Client: The target is a Fido domain-containing protein from Isoptericola. The site mixes exposed hydrophobic helix faces with acidic and basic side chains. How does a nanobody cover the greasy parts while accommodating the charges?

The target sequence is MTAAVEYLRLTEVFAIIEYHRWEVRDVGLLDQTVQRPQAVVFGTELYPHLHAKAAALMDSFNRLHPLQDGNKRLSWLAVVIFYRKNGVRLVANVDDAEAFVMGVASDHRPLEDMASWFADHADPKV

The starting nanobody is QVKLQESGGGLVQPGGSLRLSCASSVPISSFELTGWYRQAPGKQRELVAGITSNGYTYYADSVKGRFTISRDDAKNTVFLQMNSLTTEDTAVYYCNAFTIIGRRIKAYWGQGTQVTVSS

Computed backbone of the complex, before any changes:
């Protein structure tokens, strides 16, 4: 697993938001959210593994709330698309996915726990 | 009314180069994002390259090092320089742009220009 990670880009997120007719609260926070998986501190990736990157992405949407409404739904869609760009499919029914995202938004779950959940639901396993 | 018009597509041999242009009927400085997508027959449309209003660029991994996006605000034009083309690059290439009006995102798309890489 040494292939370069394909990241979700702001233009792709804009397309999702426009399609769903969601309203943007803060474009700067939206950009920060989208960039977080690529964060580097002192020359080192802050989120070095695919599942950690996905966790950071979802966490940022739910903490920064860049949209007026739809942040939880966008956070799930963003992670799904991020995985798809990297050859991975998340496997979870709608109720389990919703419960997971609700828990992220309300319970301040550690990123490690979120990454474990994603790892358990990824197909193929990475 | 915002219009985006692509040009520069065509037939080229593998290893060749093409330069796509996307002319805008309004100042491109008014867009938050501009970029290029492509769609090959039987495939989903995919992001190729983008450029933000402050000049940051990003590329799909499949084109990094071969393609360069740029903009010329004076000409209201976004460019995609495509070098070292392969048959995998054959697709219709679409220019797109986004603005934000109030709190709503507005998207604009060109009609597409065909790029065919074939010997």
């Amino acid at each position: 697993m040494t292939a370069a990670v394909e990241y979700l880009r702001l233009t792709e997120v804009f397309a999702i938001i426009e399609y769903h007719r969601w309203e943007v609260r803060d474009v700067g926070l939206l950009d920060q959210t989208v960039q977080r998986p690529q964060a580097v501190v002192f020359g080192t990736e802050l989120y070095p593994h695919l599942h950690a990157k996905a966790a950071a992405l979802m966490d940022s949407f739910n903490r920064l709330h860049p949209l007026q409404d739809g942040n939880k739904r966008l956070s799930w869609l963003a992670v799904v698309i991020f995985y798809r760009k990297n050859g991975v499919r998340l496997v979870a029914n709608v109720d389990d996915a919703e419960a997971f995202v609700m828990g992220v938004a309300s319970d301040h779950r550690p990123l490690e726990d979120m990454a474990s959940w994603f790892a358990d639901h990824a197909d193929p396993k990475v | 009314q915002v219009k985006l018009q692509e040009s520069g597509g065509g037939l080229v041999q593998p290893g060749g180069s093409l330069r796509l242009s996307c002319a805008s009927s309004v100042p491109i400085s008014s867009f938050e994002l501009t970029g290029w997508y492509r769609q090959a027959p039987g495939k989903q449309r995919e992001l190729v390259a983008g450029i933000t209003s402050n000049g940051y660029t990003y590329y799909a991994d499949s084109v990094k090092g071969r393609f360069t996006i740029s903009r010329d605000d004076a000409k209201n034009t976004v460019f995609l320089q495509m070098n070292s083309l392969t048959t995998e690059d054959t697709a219709v290439y679409y220019c797109n742009a986004f603005t934000i009006i109030g709190r709503r995102i507005k998207a604009y798309w060109g009609q597409g220009t065909q790029v065919t890489v074939s010997s």

Consultant: Structures and outcomes here are computed, not measured: each effect comes from comparing predicted interfaces. Numbering is sequential along each chain, without an antibody scheme. Mutations are always in the binder, and each variant is made from and compared with the running best.

Client: What do you predict E32S/F98T does to target engagement?

Consultant: Probably much weaker engagement, with no reliable pose. Binder E32 rests against target F14, and CDR3's F98 covers target T11, F14 and A15. Shrinking both may uncover this helix face, though neither can be blamed alone.

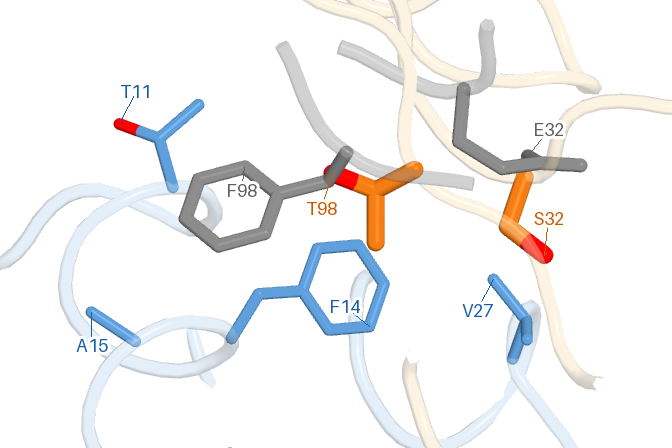
E32S/F98T near target T11, F14 and A15, with old side chains gray, new ones orange and target residues blue. Only one of the repeated predictions is pictured each time, with dashes for its possible hydrogen bonds; the description keeps to bonds found in a majority of the models.

Client: Does the model favor binding with F98V/R103E/K106H?

Consultant: No, predicted binding is far worse, and placement becomes uncertain. Besides losing the F98 ring, it makes binder R103 acidic beside target E23, inviting repulsion. Binder K106 only grazes target E18. Their effects can't be separated.

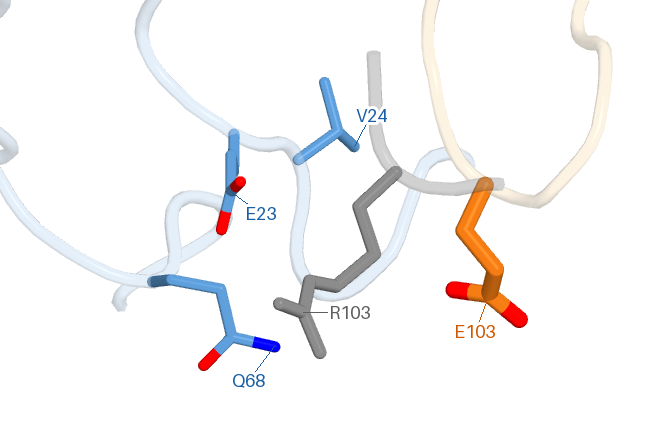
R103E by target E23, V24 and Q68, overlaid on the earlier pose.

Client: How does predicted affinity change with I100L/R103G?

Consultant: Predicted affinity falls sharply, leaving no dependable pose. Binder I100 touches target V27, while binder R103 lies against target E23 and Q68 and hydrogen-bonds to V24, backbone to backbone. Glycine could keep that bond but may loosen the loop.

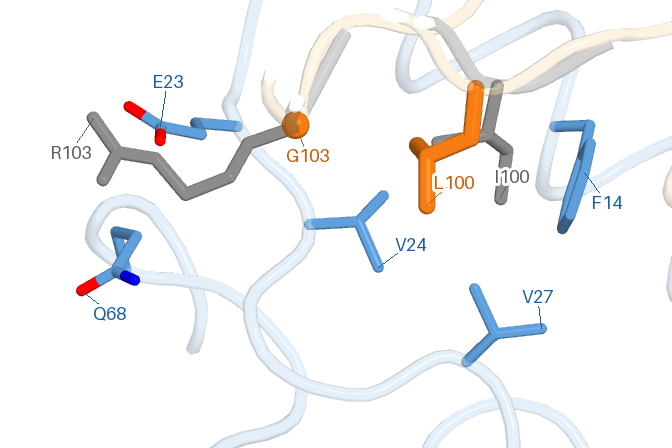
I100L/R103G near target E23, V24, V27 and Q68.

Client: Does Y58R compromise modelled recognition?

Consultant: Yes, badly: the model cannot place the binder confidently. Y58, in CDR2, lies against target R9 and T11. Arginine plausibly brings repulsion with R9.

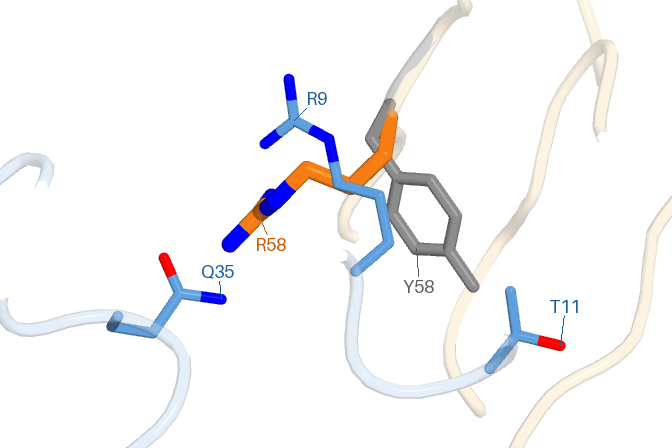
Y58R by target R9 and T11, overlaid on the earlier pose.

Client: Is predicted binding increased, decreased or unchanged by R104E?

Consultant: Greatly decreased, without a trustworthy pose. Binder R104 lies along target R21 and E23. Glutamate might suit R21, but I suspect repulsion from E23 outweighs that.

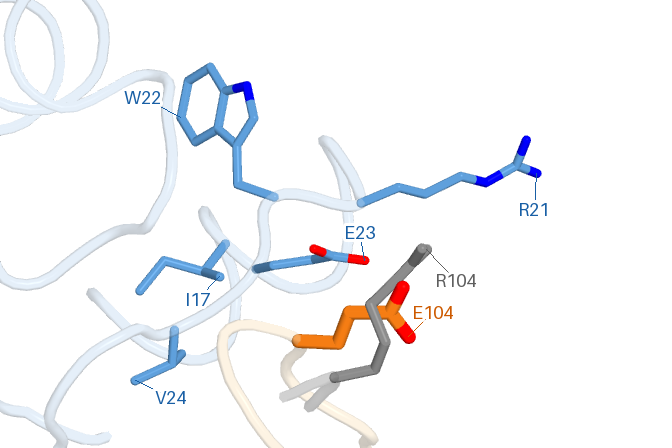
R104E by target R21, W22 and E23, overlaid on the earlier pose.

Client: How's predicted binding affected by Y58Q?

Consultant: Negatively, and the pose is uncertain. A neutral amide apparently fails to replace the ring's contact with target R9 and T11.

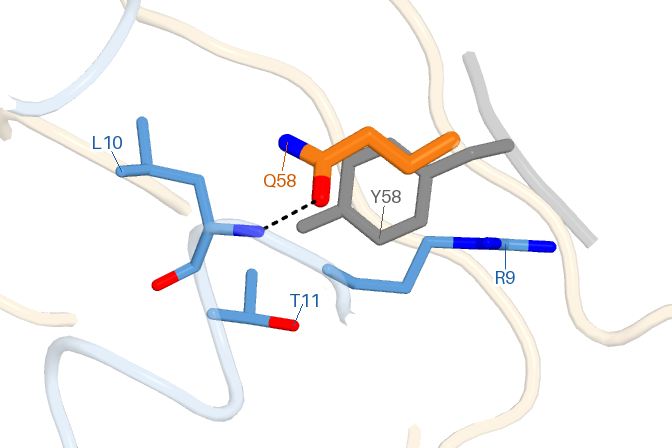
Y58Q near target R9, L10 and T11.

Client: What engagement would you expect from Y58N/I105Y?

Consultant: Probably far weaker, with no settled pose. The ring at binder position 58 goes again, and CDR3's I105 nestles among target F14, I17, E18 and V24, a mostly hydrophobic patch that tyrosine may overcrowd.

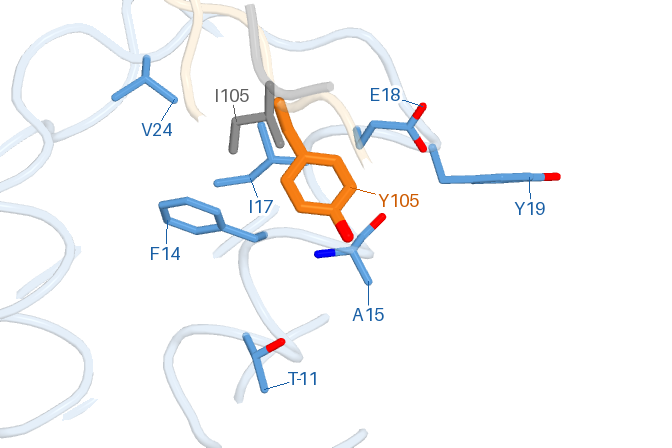
I105Y by target F14, I17, E18 and V24, overlaid on the earlier pose.

Client: Is L33Y/I100G/I105Y predicted to bind better?

Consultant: No, far worse, and its placement is unreliable. CDR1's L33 sits against target L10, T11 and F14. Enlarging it and I105 while stripping away I100's side chain could spoil the fit in several places.

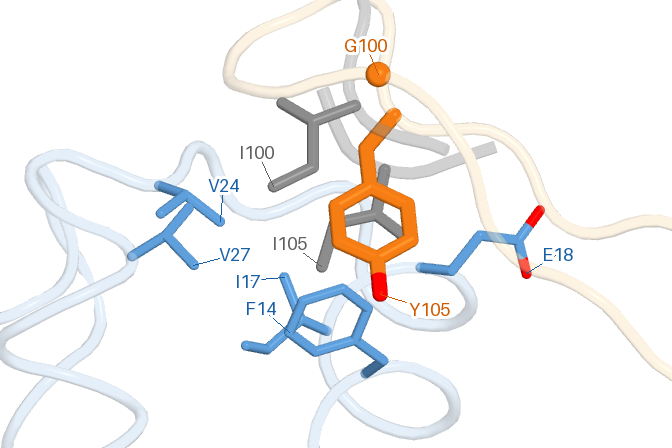
I100G/I105Y by target F14, I17, V24 and V27, overlaid on the earlier pose.

Client: Describe the change in predicted affinity with Y58N alone.

Consultant: Predicted affinity falls, with the pose in doubt. Asparagine presumably covers target R9 and T11 less well than tyrosine. The drop is smaller than with Y58N/I105Y, suggesting I105Y does harm of its own.

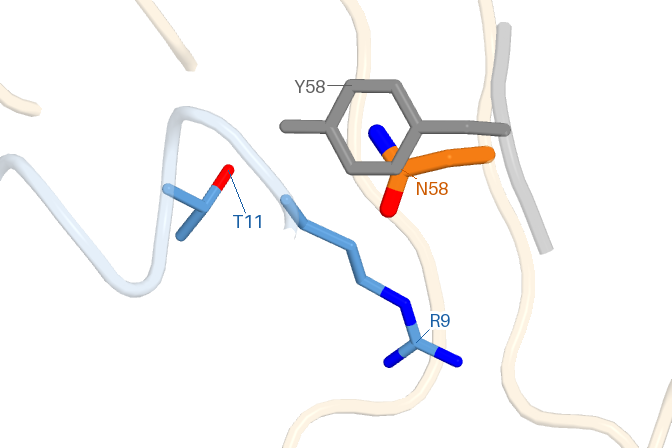
Y58N near target R9 and T11.

Client: Is recognition compromised by E32Q?

Consultant: No, predicted recognition improves, and this becomes the running best. CDR1's Q32 touches target F14 just as glutamate does, so contacts don't explain the gain. A neutral amide may be easier to bury against an aromatic ring.

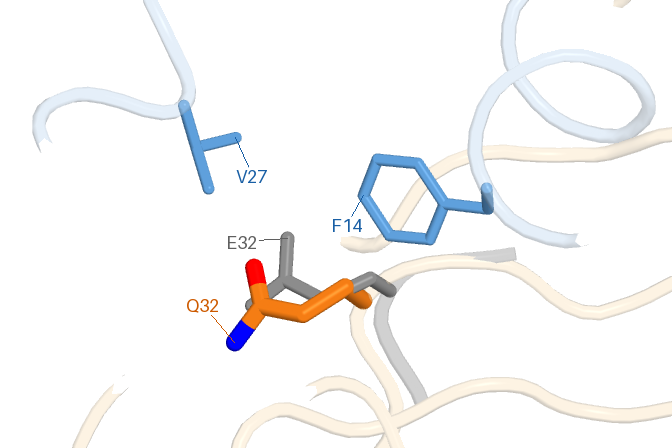
E32Q near target F14 and V27.

Client: How would you classify A107K's effect on predicted binding?

Consultant: Decreased. Binder A107 rests on target E18. Lysine makes a salt bridge there, and binder I100 gains contact with target V24, but binder F98 leaves target A15 and binder D61 stops resting against target E6. The longer side chain may shift the binder, costing more than the bridge returns.

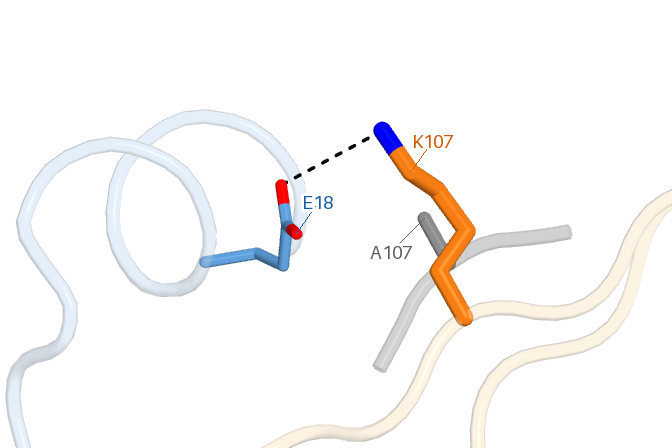
A107K beside target E18.

Client: And how is modelled binding affected by I105R?

Consultant: Very negatively, with no convincing pose. Arginine could pair with target E18, but burying its charge among F14, I17 and V24 is likely costly.

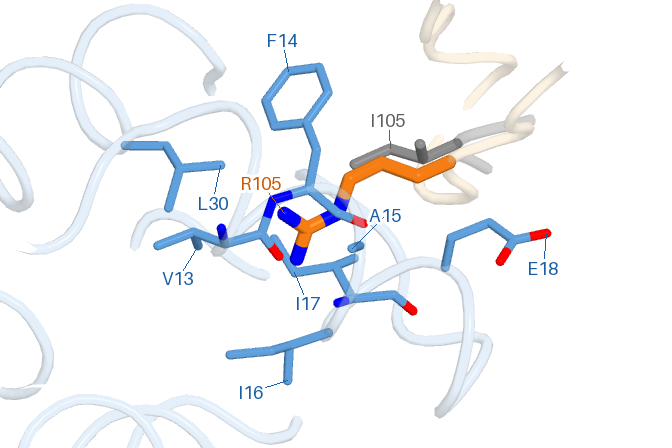
I105R by target F14, I17 and E18, overlaid on the earlier pose.

Client: Predict the consequence of Y58S for engagement.

Consultant: Probably weaker engagement. Serine only brushes target R9 and gives up the contact with T11. Binder Y59 gains a backbone hydrogen bond to R9, while binder Y37 loses its hydrogen bond to T11. Serine seems too small to replace the ring.

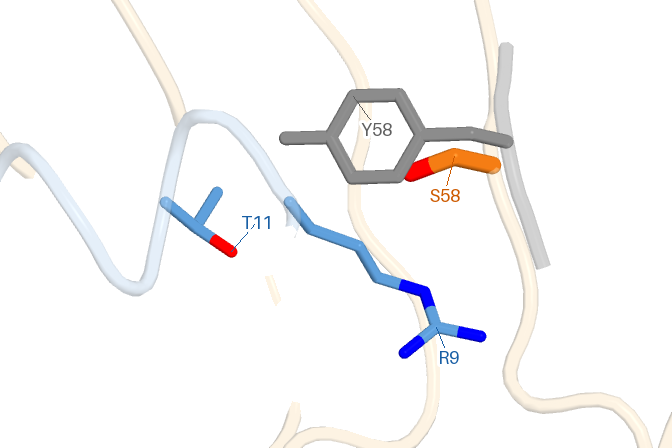
Y58S near target R9 and T11.

Client: Would you expect better binding with Y56M/F98M/R104Y?

Consultant: No, far worse is predicted, with no firm placement. Binder Y56 hardly reaches target Q35, but F98 covers the helix, and in the running best R104 hydrogen-bonds to target R21's backbone and salt-bridges to E23. Either of those losses could matter.

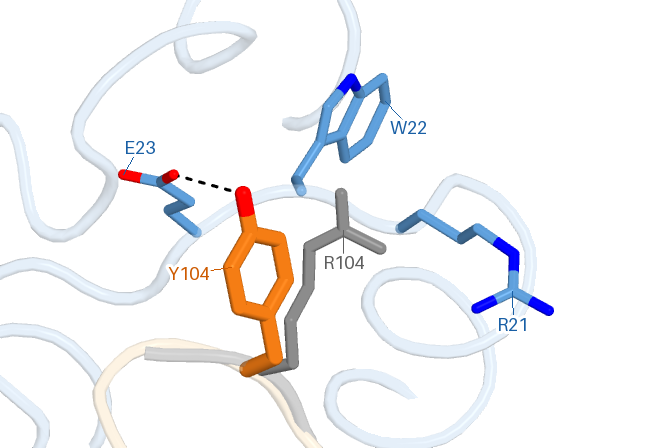
R104Y near target R21, W22 and E23.

Client: What happens to predicted affinity with F98I/I105H?

Consultant: Predicted affinity falls steeply, and the pose is unresolved. Both binder positions touch target F14. Removing one's ring while making the other polar plausibly disrupts that hydrophobic cluster.

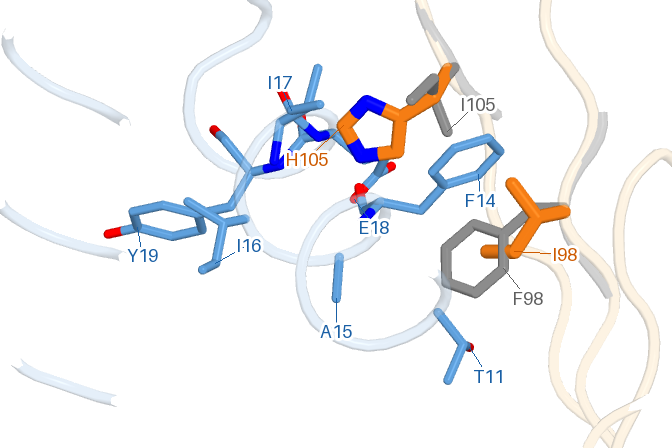
F98I/I105H by target F14, A15, I17 and E18, overlaid on the earlier pose.

Client: Does Y58E/T99E compromise recognition?

Consultant: No, modelled recognition improves, making this the running best. Where tyrosine lies against target R9 and T11, binder E58 contacts R9 and L10 and hydrogen-bonds to the backbone of L10 and T11. Binder D61 gains a salt bridge with R9, though Y37 loses its bond to T11.

A carboxylate suits exposed backbone NH groups at a helix's start, which may explain why it fares better than the neutral or basic replacements. Binder position 99 has no steady contact before or after, so Y58E is the likelier cause, but it isn't isolated.

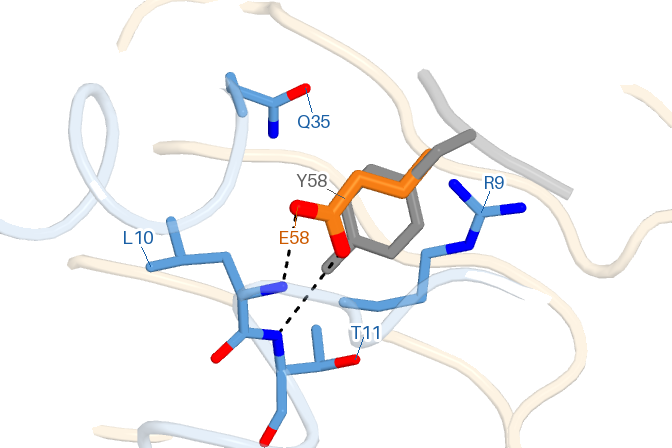
Y58E near target R9, L10 and T11.

Client: Classify predicted binding with I100L alone.

Consultant: Essentially unchanged, so the running best stays. Binder I100 touches target F14 and V27, whereas leucine touches V24, apparently an even hydrophobic trade. That points to R103G as the likelier problem in I100L/R103G.

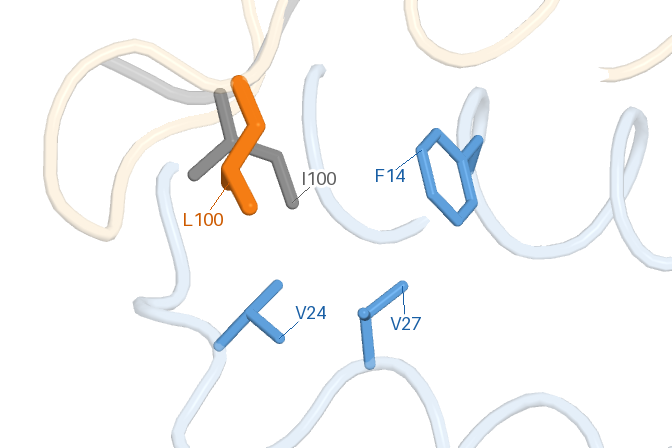
I100L near target F14, V24 and V27.

Client: How's predicted binding affected by Y56R/I100L/R104Y?

Consultant: Positively, and this becomes the running best. Binder Y56 has no steady contact, but R56 salt-bridges to target D31 and rests against Q35. Binder Y104 stays along target R21 and E23, giving up a hydrogen bond to R21's backbone but gaining one to E23 and removing a positive charge near R21. L100 again moves to target V24.

Since I100L alone is neutral, the gain probably comes from Y56R, R104Y or both. Tyrosine's acceptance here also shifts suspicion in Y56M/F98M/R104Y toward F98M, although the backgrounds differ.

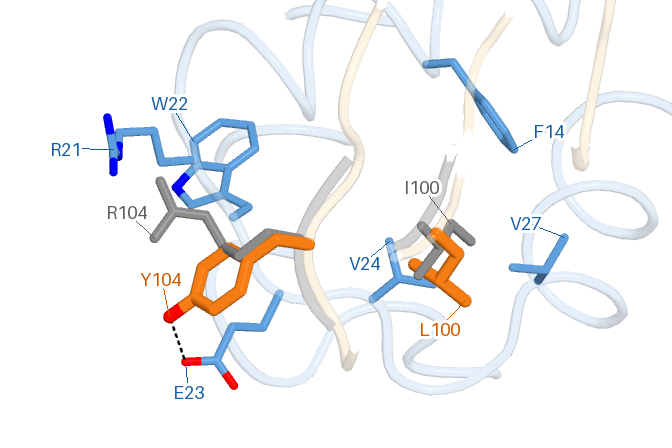
I100L/R104Y near target R21, E23, V24 and V27.

Client: Which design is best overall?

Consultant: That one, carrying E32Q/Y56R/Y58E/T99E/I100L/R104Y. It is predicted to bind far better than the start, with a confidently modelled interface.

Its sequence is QVKLQESGGGLVQPGGSLRLSCASSVPISSFQLTGWYRQAPGKQRELVAGITSNGRTEYADSVKGRFTISRDDAKNTVFLQMNSLTTEDTAVYYCNAFELIGRYIKAYWGQGTQVTVSS

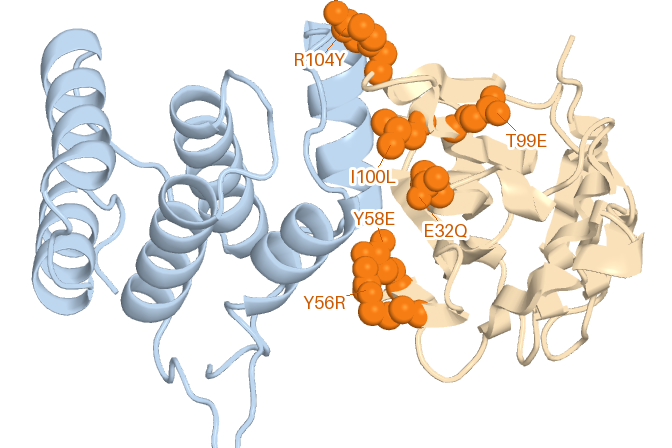
The whole final complex, target pale blue and binder pale orange, with side chains that differ from the start as orange spheres.

Client: So what does this target want from a binder?

Consultant: The predictions favor hydrophobic cover around target F14 from binder L33, F98 and I105, with neutral glutamine at 32 and either isoleucine or leucine at 100. Every variant replacing F98 or I105 fares far worse, though only I105R is tested alone.

Around that core, they favor matched polar groups: glutamate at binder 58 for the target's L10 and T11 backbone, D61 facing target R9, arginine at 56 facing target D31, and R103 and Y104 along the target's R21 to V24 loop. The evidence for E58, R56 and Y104 comes from combined mutations.

They disfavor arginine or smaller neutral residues at binder 58, glutamate at 104 and probably 103, and charge or extra bulk at 105. Position 107 seems better left small, since even a new salt bridge there comes with weaker predicted binding.